Designing a minibinder against SPRY domain-containing SOCS box protein 1

The target is SPRY domain-containing SOCS box protein 1 from the nematode family Strongyloididae.

Target sequence: MMGQTPSRNETRNESRNESRNTVLGGTSPNPGREEANLFDFIPEDNEFGQNGGGVGTGDGSQNPSSIAIRNRLAYRFSLHRIHQNLLQFNRQFPSQRPSSETSRRQLKLSCNIGDDEYKEYYDADIGYPEKFKIIIEGGPPDRKVMEEHAWNPNDSSLNIYVKDDDPLTLHRNPVAQSTDCIRGKVGFKKGFHVWKITWPLRQRGTHAVIGVATKNARLQSVGYTSLIGSTVDSYGWDIVRLKCSHDGRNNVHWGYPNENWNNYLGIGESFSVPESIYCILDMDEGYMAFATEEEYLGVAFRGLRGKELFPIVSAVWGHCEITMEYMGGVPPEAPSLMSTCRRAIRSHVGRKNLYKIFDLDLPNSCIEYLLYR

The starting design is a 64-residue minibinder: MTIEEYYADNLTDEERELVRRGIRKMKDKYGVDMDERFEPPPEEDKEAMLEQLLAQMQDVLEED

The two are predicted to dock like this:
């Protein structure tokens, strides 16, 4: 049932979508280009996916991160519409199925997009995971389960403690010139797991990092650093600098969320990390991703299979209080024949050539399954 | 209330300028408005939190 899911490149908030954002900012000086193809870019089902609901009072404020999010959604809707047009053509003219090269050329001509944007749409490694949707829609687990997966008071810097009256929440003492970490109680070797980090904006200071680590990662350092992700023992997303790191001492780091999709966004706009962030860890496929309540941010880390990884944060701000809520997991299972074939086919095709899956003589539902669409 | 106003009696002129410059850099470079995010600490912790603040502002100004 993969045919209607556009979300593999896009944070889908299907139950909580805020996609009726006002079109703002960069008024194009080239209105003829927009007018010529605008209706071909906008999927008809975007109204269908708008259920009006951010959690709580979604504020229509003019802040830069809200504008940047809306512009990324509009860009993804344009690429999604292009994909749907290809599927519609294949349905209407099965004996005339165009090659991926022909389809790419036709779309570039009719939609005025570059080759890199087209390939980038199909280069998504792993789209919005269905297991994440199932876990979130199932609601939180019992409080007992959350506490079993909470911060480990016996696996922290000496400057961090777990609150007596709230075992899900750490507290950092106001110690100068120190970066301090705590691991969760449970290390994950297998399965799919989701937890939510709540980190108040006023409590982040100059360095705030969320991620996963082995049990060998350091839990304290002198000074203020993005400690998690600095070595091979941890994977860290610095939510102030918007930078992911693994083995950062050897300059292995990159911007996150992915900025390659931002070429159309307005000048001066930027993503800002909200107070709550979902951490998505798939130890069977070996990746980690993040999501907000409104947007799936995509894969942050790969190559995780075979490790034992614990939730971890590092903090520099005195009296910060960071809450971890385990949202649930799916235990490891033998992969289905379908998923095994998908992995094999995608591996054979290669990430840079995934757009050529349209060259396979397969029904549209299979093509969408192979592309995580 | 701004951070500078809250600590006014505890800051030298030099320290006040350090805080002002650091807070501006956090806003200009990282989009973080520390005065909008400021919550005064418990009074017994005021000195420790100020020490941490001064150290972090010095560190962020020396970055780059």
């Amino acid at each position: 049932m993969m045919g209607q899911t556009p979300s593999r490149n896009e944070t889908r908030n299907e139950s909580r979508n805020e996609s009726r954002n006002t079109v703002l900012g960069g008024t194009s000086p080239n209105p003829g280009r927009e007018e010529a193809n605008l209706f071909d870019f906008i999927p008809e089902d975007n109204e269908f996916g708008q259920n009006g609901g951010g959690v709580g009072t979604g504020d229509g404020s003019q802040n830069p991160s809200s504008i940047a999010i809306r512009n990324r959604l509009a860009y993804r809707f344009s690429l999604h519409r292009i994909h749907q047009n290809l599927l519609q053509f294949n349905r209407q003219f099965p004996s005339q199925r165009p090659s991926s090269e022909t389809s790419r050329r036709q779309l570039k001509l009719s939609c005025n997009i570059g080759d890199d944007e087209y390939k980038e749409y199909y280069d998504a490694d792993i789209g919005y995971p269905e297991k994440f949707k199932i876990i979130i829609e199932g609601g939180p687990p019992d409080r007992k389960v959350m506490e079993e997966h909470a911060w480990n008071p016996n696996d922290s810097s000496l400057n961090i403690y777990v609150k007596d009256d709230d075992p899900l929440t750490l507290h950092r003492n106001p110690v100068a010139q120190s970066t301090d970490c705590i691991r969760g109680k449970v290390g994950f070797k297998k399965g799919f797991h989701v937890w939510k980090i709540t980190w108040p904006l006023r409590q982040r200071g100059t360095h705030a990092v969320i991620g996963v680590a082995t049990k060998n990662a350091r839990l304290q350092s002198v000074g203020y650093t993005s400690l998690i992700g600095s070595t091979v023992d941890s994977y860290g997303w610095d939510i102030v600098r918007l930078k992911c790191s693994h083995d950062g001492r050897n300059n292995v780091h990159w911007g996150y969320p992915n900025e390659n999709w931002n070429n159309y966004l307005g000048i001066g706009e930027s993503f800002s990390v909200p107070e709550s962030i979902y951490c998505i860890l798939d130890m069977d496929e070996g990746y980690m991703a993040f999501a907000t309540e409104e947007e799936y941010l995509g894969v942050a880390f790969r190559g995780l299979r075979g490790k034992e990884l614990f939730p971890i944060v590092s903090a520099v701000w005195g009296h910060c209080e960071i809450t971890m809520e385990y949202m649930g997991g799916v235990p490891p299972e033998a992969p289905s024949l379908m998923s095994t074939c998908r992995r094999a086919i995608r591996s054979h095709v290669g990430r840079k050539n995934l757009y050529k899956i349209f060259d396979l003589d397969l029904p549209n539902s299979c093509i969408e399954y192979l592309l995580y669409r | 209330m701004t951070i500078e106003e809250y600590y006014a009696d505890n800051l030298t002129d030099e320290e006040r300028e350090l805080v002002r410059r650091g807070i501006r850099k956090m806003k200009d470079k990282y989009g973080v408005d520390m005065d909008e995010r400021f919550e005064p600490p418990p009074e017994e912790d005021k000195e420790a939190m100020l020490e941490q603040l001064l150290a972090q502002m010095q560190d962020v100004l020396e970055e780059d």

The site on the target is built mostly from loops. It offers aromatic and nonpolar surface at P174, A176, L201, Y224, V240 and W317, polar side chains at Q177, T206 and H319, and several arginines, including R202, R204 and R241.

All structures and outcomes here are computed, and nothing has been measured in a lab. Each trial is compared with the parent, meaning the best design so far.

1. Binder residue E51, in helix 3, rests against target A176. What does E51Q do? The variant scores about level with the parent, and the mutation is not kept. Q51 has no lasting contact with the target, which suggests that neither the negative charge nor the touch on A176 contributes much here.

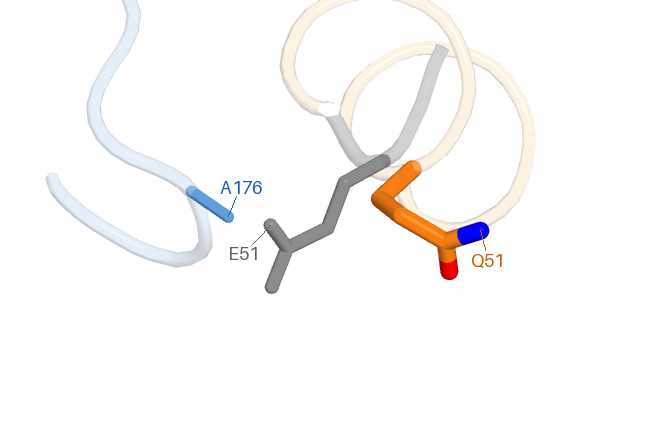
E51Q is shown beside target A176, with the old side chain in gray, the new one in orange and the target in blue. Each close-up shows one of several predicted models, with close polar atoms joined by dashes; the text follows the consensus of the predictions, so the two can differ.

2. Further along helix 3, the binder's small A55 meets target Y224. How does A55F fare? It scores above the parent and is carried forward. F55 still lies against Y224 and also reaches target A176 and Q177. The ring probably covers surface that a methyl group leaves open.

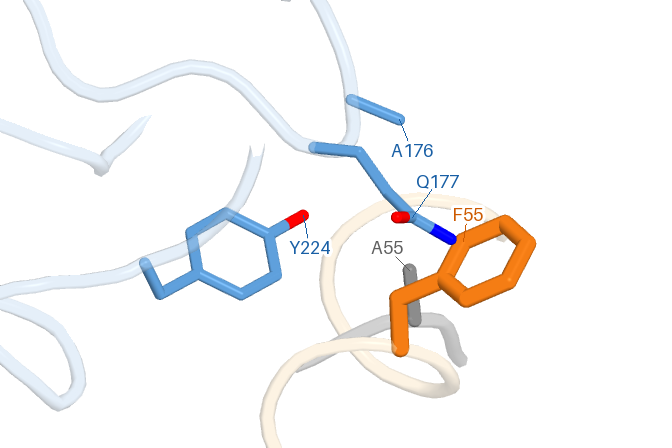
A55F is shown with target A176, Q177 and Y224.

3. R37, in a binder loop, lies along target L201 and R202. What follows from R37M? The mutation is computed to be unfavorable, so R37 stays. M37 touches the same residues, while elsewhere binder V60 gains contact with target T206 and binder D59 leaves target Y224. These contacts do not readily explain the result, especially since removing a positive charge beside an arginine might be expected to help.

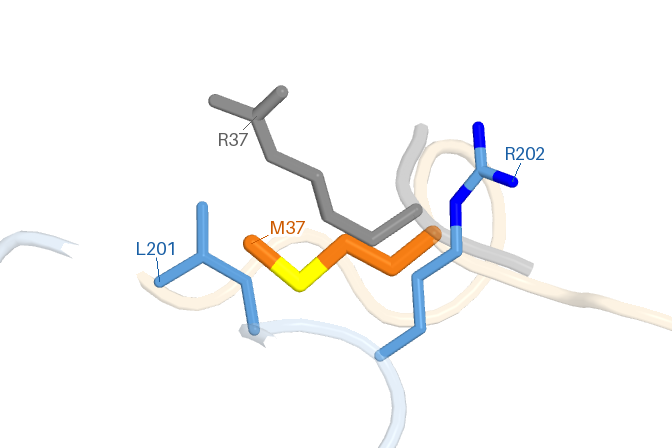
R37M is shown with target L201 and R202.

4. In helix 3, binder Q52 sits against target A176 and W317 and hydrogen bonds to the backbone of G318. What is the effect of Q52K? The variant scores far below the parent and is dropped. It cannot be placed reliably on the target, so its contacts are unknown. A likely cause is that lysine cannot reproduce the amide's hydrogen bonding geometry and brings a charge into a closely fitted spot.

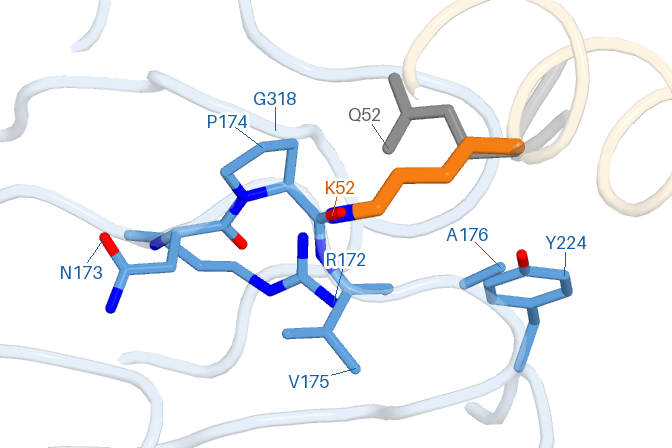
Q52K is laid onto the parent's pose, among target residues including R172, A176, Y224 and G318.

5. What happens when the same glutamine, with its contacts to target A176, W317 and G318, undergoes Q52T? This is computed to be strongly unfavorable, and Q52 remains. T52 still touches W317 but loses A176 and the bond to G318, while binder V60 picks up target T206. Threonine is polar but probably too short. Taken with the lysine result, this suggests the position needs both glutamine's reach and its neutral amide.

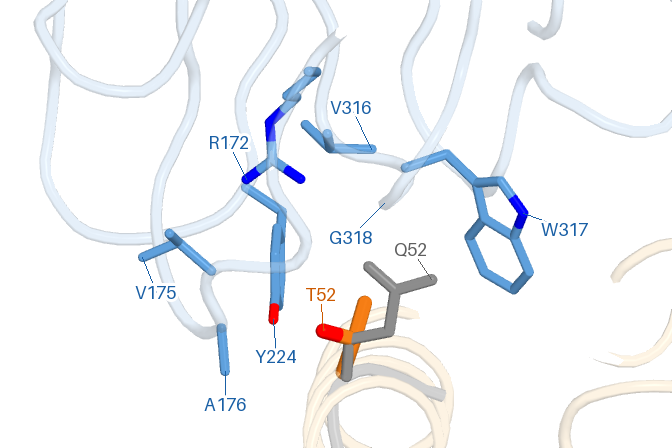
Q52T is shown among target residues including A176, W317 and G318.

6. Binder I23, in helix 2, makes no consistent contact with the target. How does I23V compare? It scores above the parent and becomes the new one. V23 does not engage the target either, and the contact between binder A48 and target P174 fades. The interface offers no explanation, though the smaller side chain may alter how the binder's helices settle together.

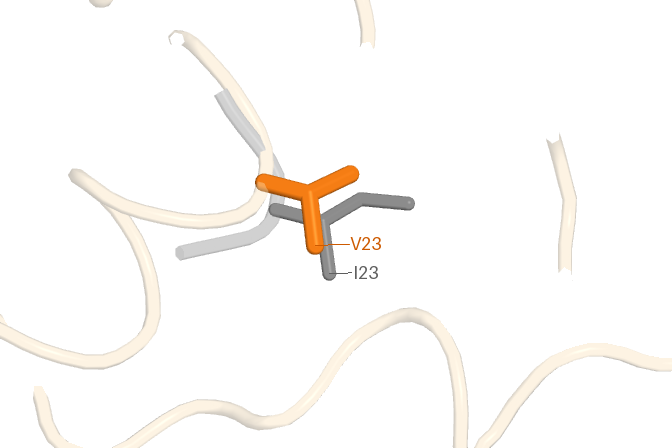
I23V is shown with no target residue near enough to draw.

7. Binder A48, in helix 3, now only grazes target P174. What comes of A48F? The design falls far below the parent and is set aside. F48 still only grazes P174, and the binder shifts. Its D59 loses target Y224, its N10 and E15 meet target R76, and its E14 forms a salt bridge with target R72. The ring may not fit in the earlier arrangement, and the added contacts evidently do not compensate.

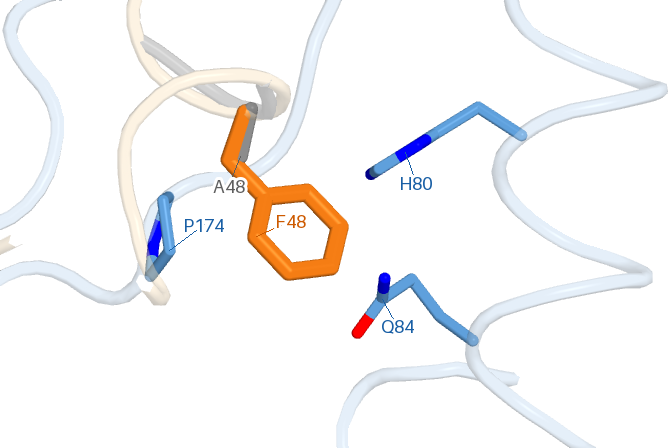
A48F is shown with target H80, Q84 and P174, with the parent laid onto the variant's pose.

8. The binder's loop residue R37 touches target L201 and R202, and its F55 in helix 3 covers target Q177 and Y224. What do R37Y and F55D do together? The pair is computed to be unfavorable, and neither is kept. Y37 retains only R202, while D55 hydrogen bonds to Q177 and still meets Y224. Binder Q52 also loses target A176, and binder D59 loses Y224. Reduced nonpolar contact may outweigh the new hydrogen bond, but the effect cannot be assigned to either mutation alone.

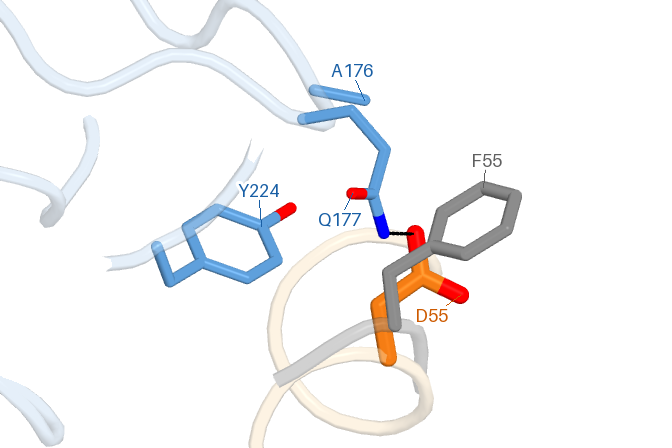
F55D is shown with target A176, Q177 and Y224.

9. Late in helix 3, binder V60 has no persistent target contact in this parent. Does V60I change anything? The result is essentially a tie, so valine stays. I60 brushes target T206 and R241, the binder shifts, and its A48 regains target P174. Such light contacts seem to add little.

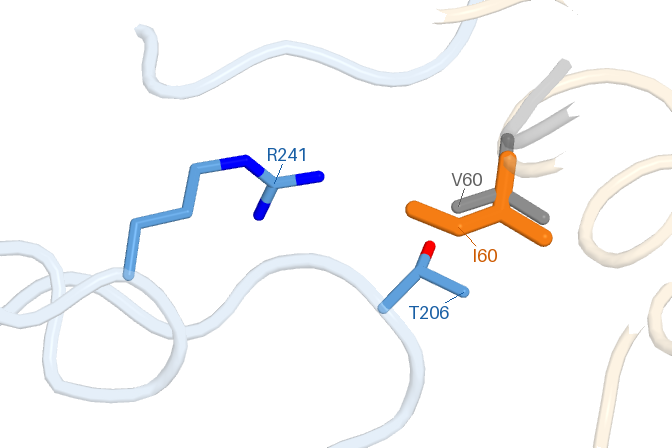
V60I is shown with target T206 and R241.

10. Binder Q56, in helix 3, hydrogen bonds to the backbone of target T206 and V316 and to the T206 side chain, while nestling against these residues, Y224 and W317. Where does Q56L leave the design? It scores far below the parent and is discarded. No dependable placement on the target emerges. Leucine has similar bulk but no polar group, so it would probably cover the target's polar atoms without giving them a partner.

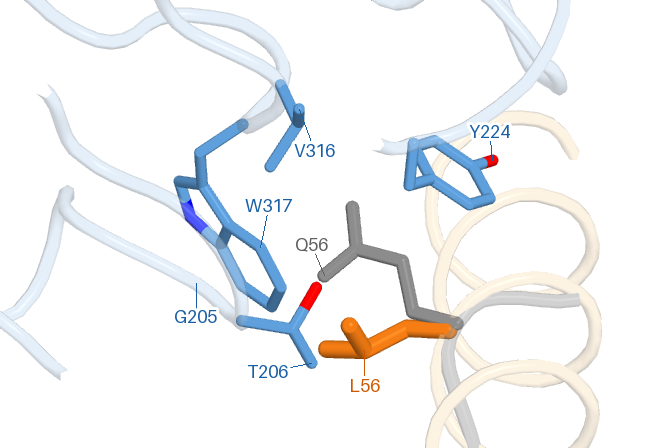
Q56L is laid onto the parent's pose, with target G205, T206, Y224, V316 and W317.

11. M34, in a binder loop, leans on target W317. How does M34I turn out? It is computed to be unfavorable, and methionine is retained. I34 makes no regular contact with the target. Both residues are hydrophobic, but the shorter, branched isoleucine probably cannot reach the tryptophan as flexible methionine does.

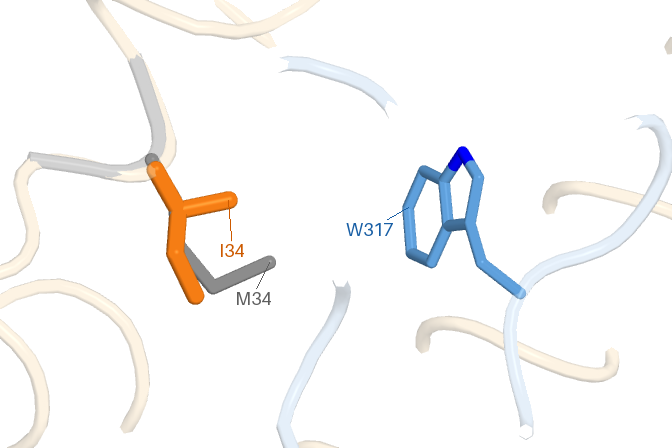
M34I is shown with target W317.

12. Early in helix 3, binder D45 touches target H319 and hydrogen bonds to it. What does D45H bring? The mutation is computed to be about neutral and is not adopted. H45 rests against H319 without the bond. Binder E51 and Q52 lose target A176, and binder R37 comes near the like charge of target R204. Contact between the histidines may substitute for the hydrogen bond, or that bond may matter little.

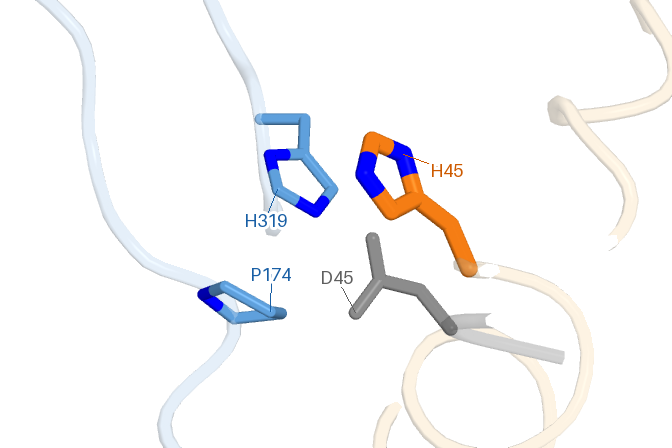
D45H is shown with target P174 and H319.

13. Binder P42, in a loop, skims target H319, and binder D59, in helix 3, lies against target Y224. What is the joint effect of P42D and D59N? The variant scores above the parent, and both mutations are carried forward. D42 has no settled target contact, N59 stays on Y224, and binder R37 sits close to target R204. A neutral amide may suit the aromatic surface better, or replacing proline may relax the loop, but the trial does not separate these possibilities.

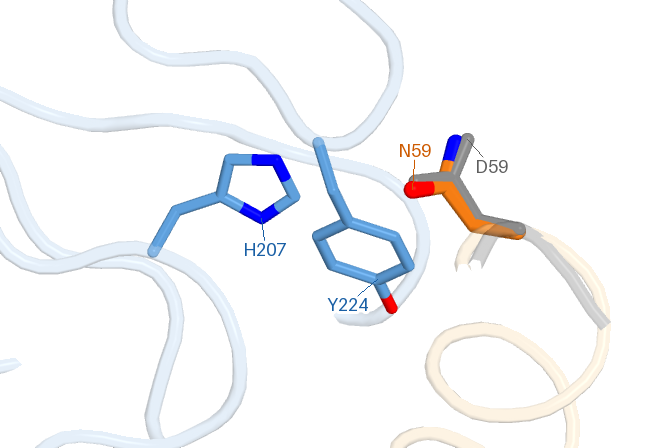
D59N is shown with target H207 and Y224.

14. In this new parent, binder D45 still hydrogen bonds to target H319. How does D45H behave here? It scores on a par with the parent, and D45 stays. H45 again trades the bond for simple contact with H319, which binder M49 now touches too. The same result in two backgrounds suggests that this hydrogen bond is replaceable.

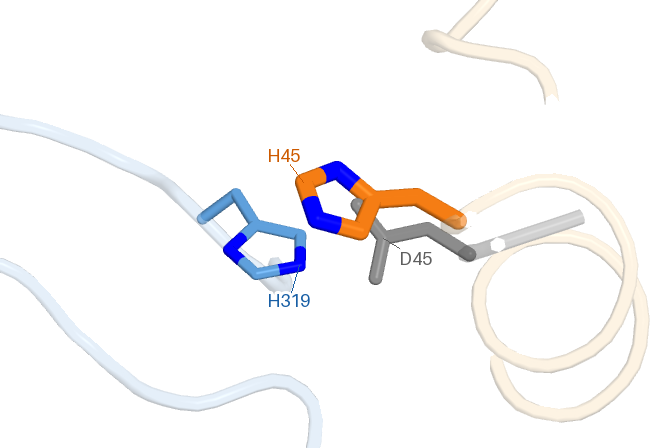
D45H is shown with target H319.

15. In helix 2, binder Y30 lies across target V240 and R241. What happens with Y30F? There is no appreciable change, and the parent stands. F30 keeps the same contacts, so the ring probably does the work, with little help from the hydroxyl.

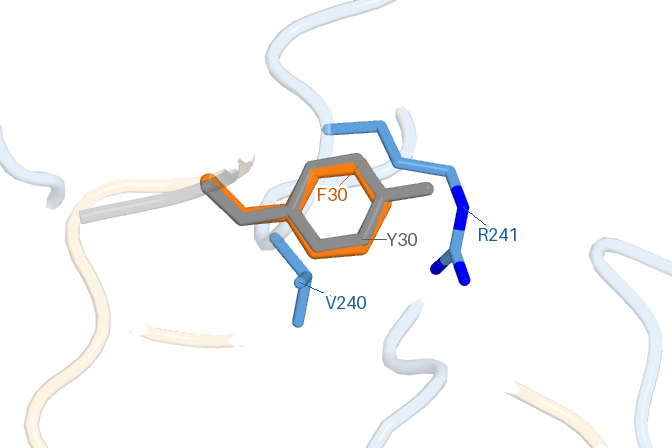
Y30F is shown with target V240 and R241.

The best design overall comes from trial 13 and carries I23V, P42D, A55F and D59N. It scores far above the starting design, and its interface is predicted with confidence.

Final sequence: MTIEEYYADNLTDEERELVRRGVRKMKDKYGVDMDERFEPPDEEDKEAMLEQLLFQMQNVLEED

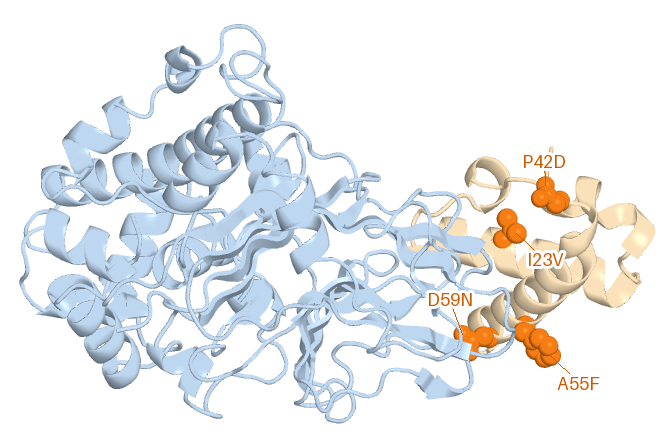
The final complex is shown with the target in pale blue, the binder in pale orange and the side chains that differ from the start as orange spheres.

The predictions favor a binder whose helix 3 presents glutamines at 52 and 56, with amides that hydrogen bond to the target backbone at G318, T206 and V316. Beside them, they favor phenylalanine at binder position 55, spread over target A176, Q177 and Y224. In the binder's loop they prefer arginine at 37 and methionine at 34, although M34 has no steady target contact in the final model. Valine at 23 and the pairing of D42 with N59 are also favored in the binder, for less clear reasons.

There is latitude at binder positions 30 (tyrosine or phenylalanine), 45 (aspartate or histidine), 51 (glutamate or glutamine) and 60 (valine or isoleucine). The predictions weigh against M34I, R37M and the combination of R37Y with F55D, and most heavily against a bulky ring at 48, lysine or threonine at 52, and leucine at 56.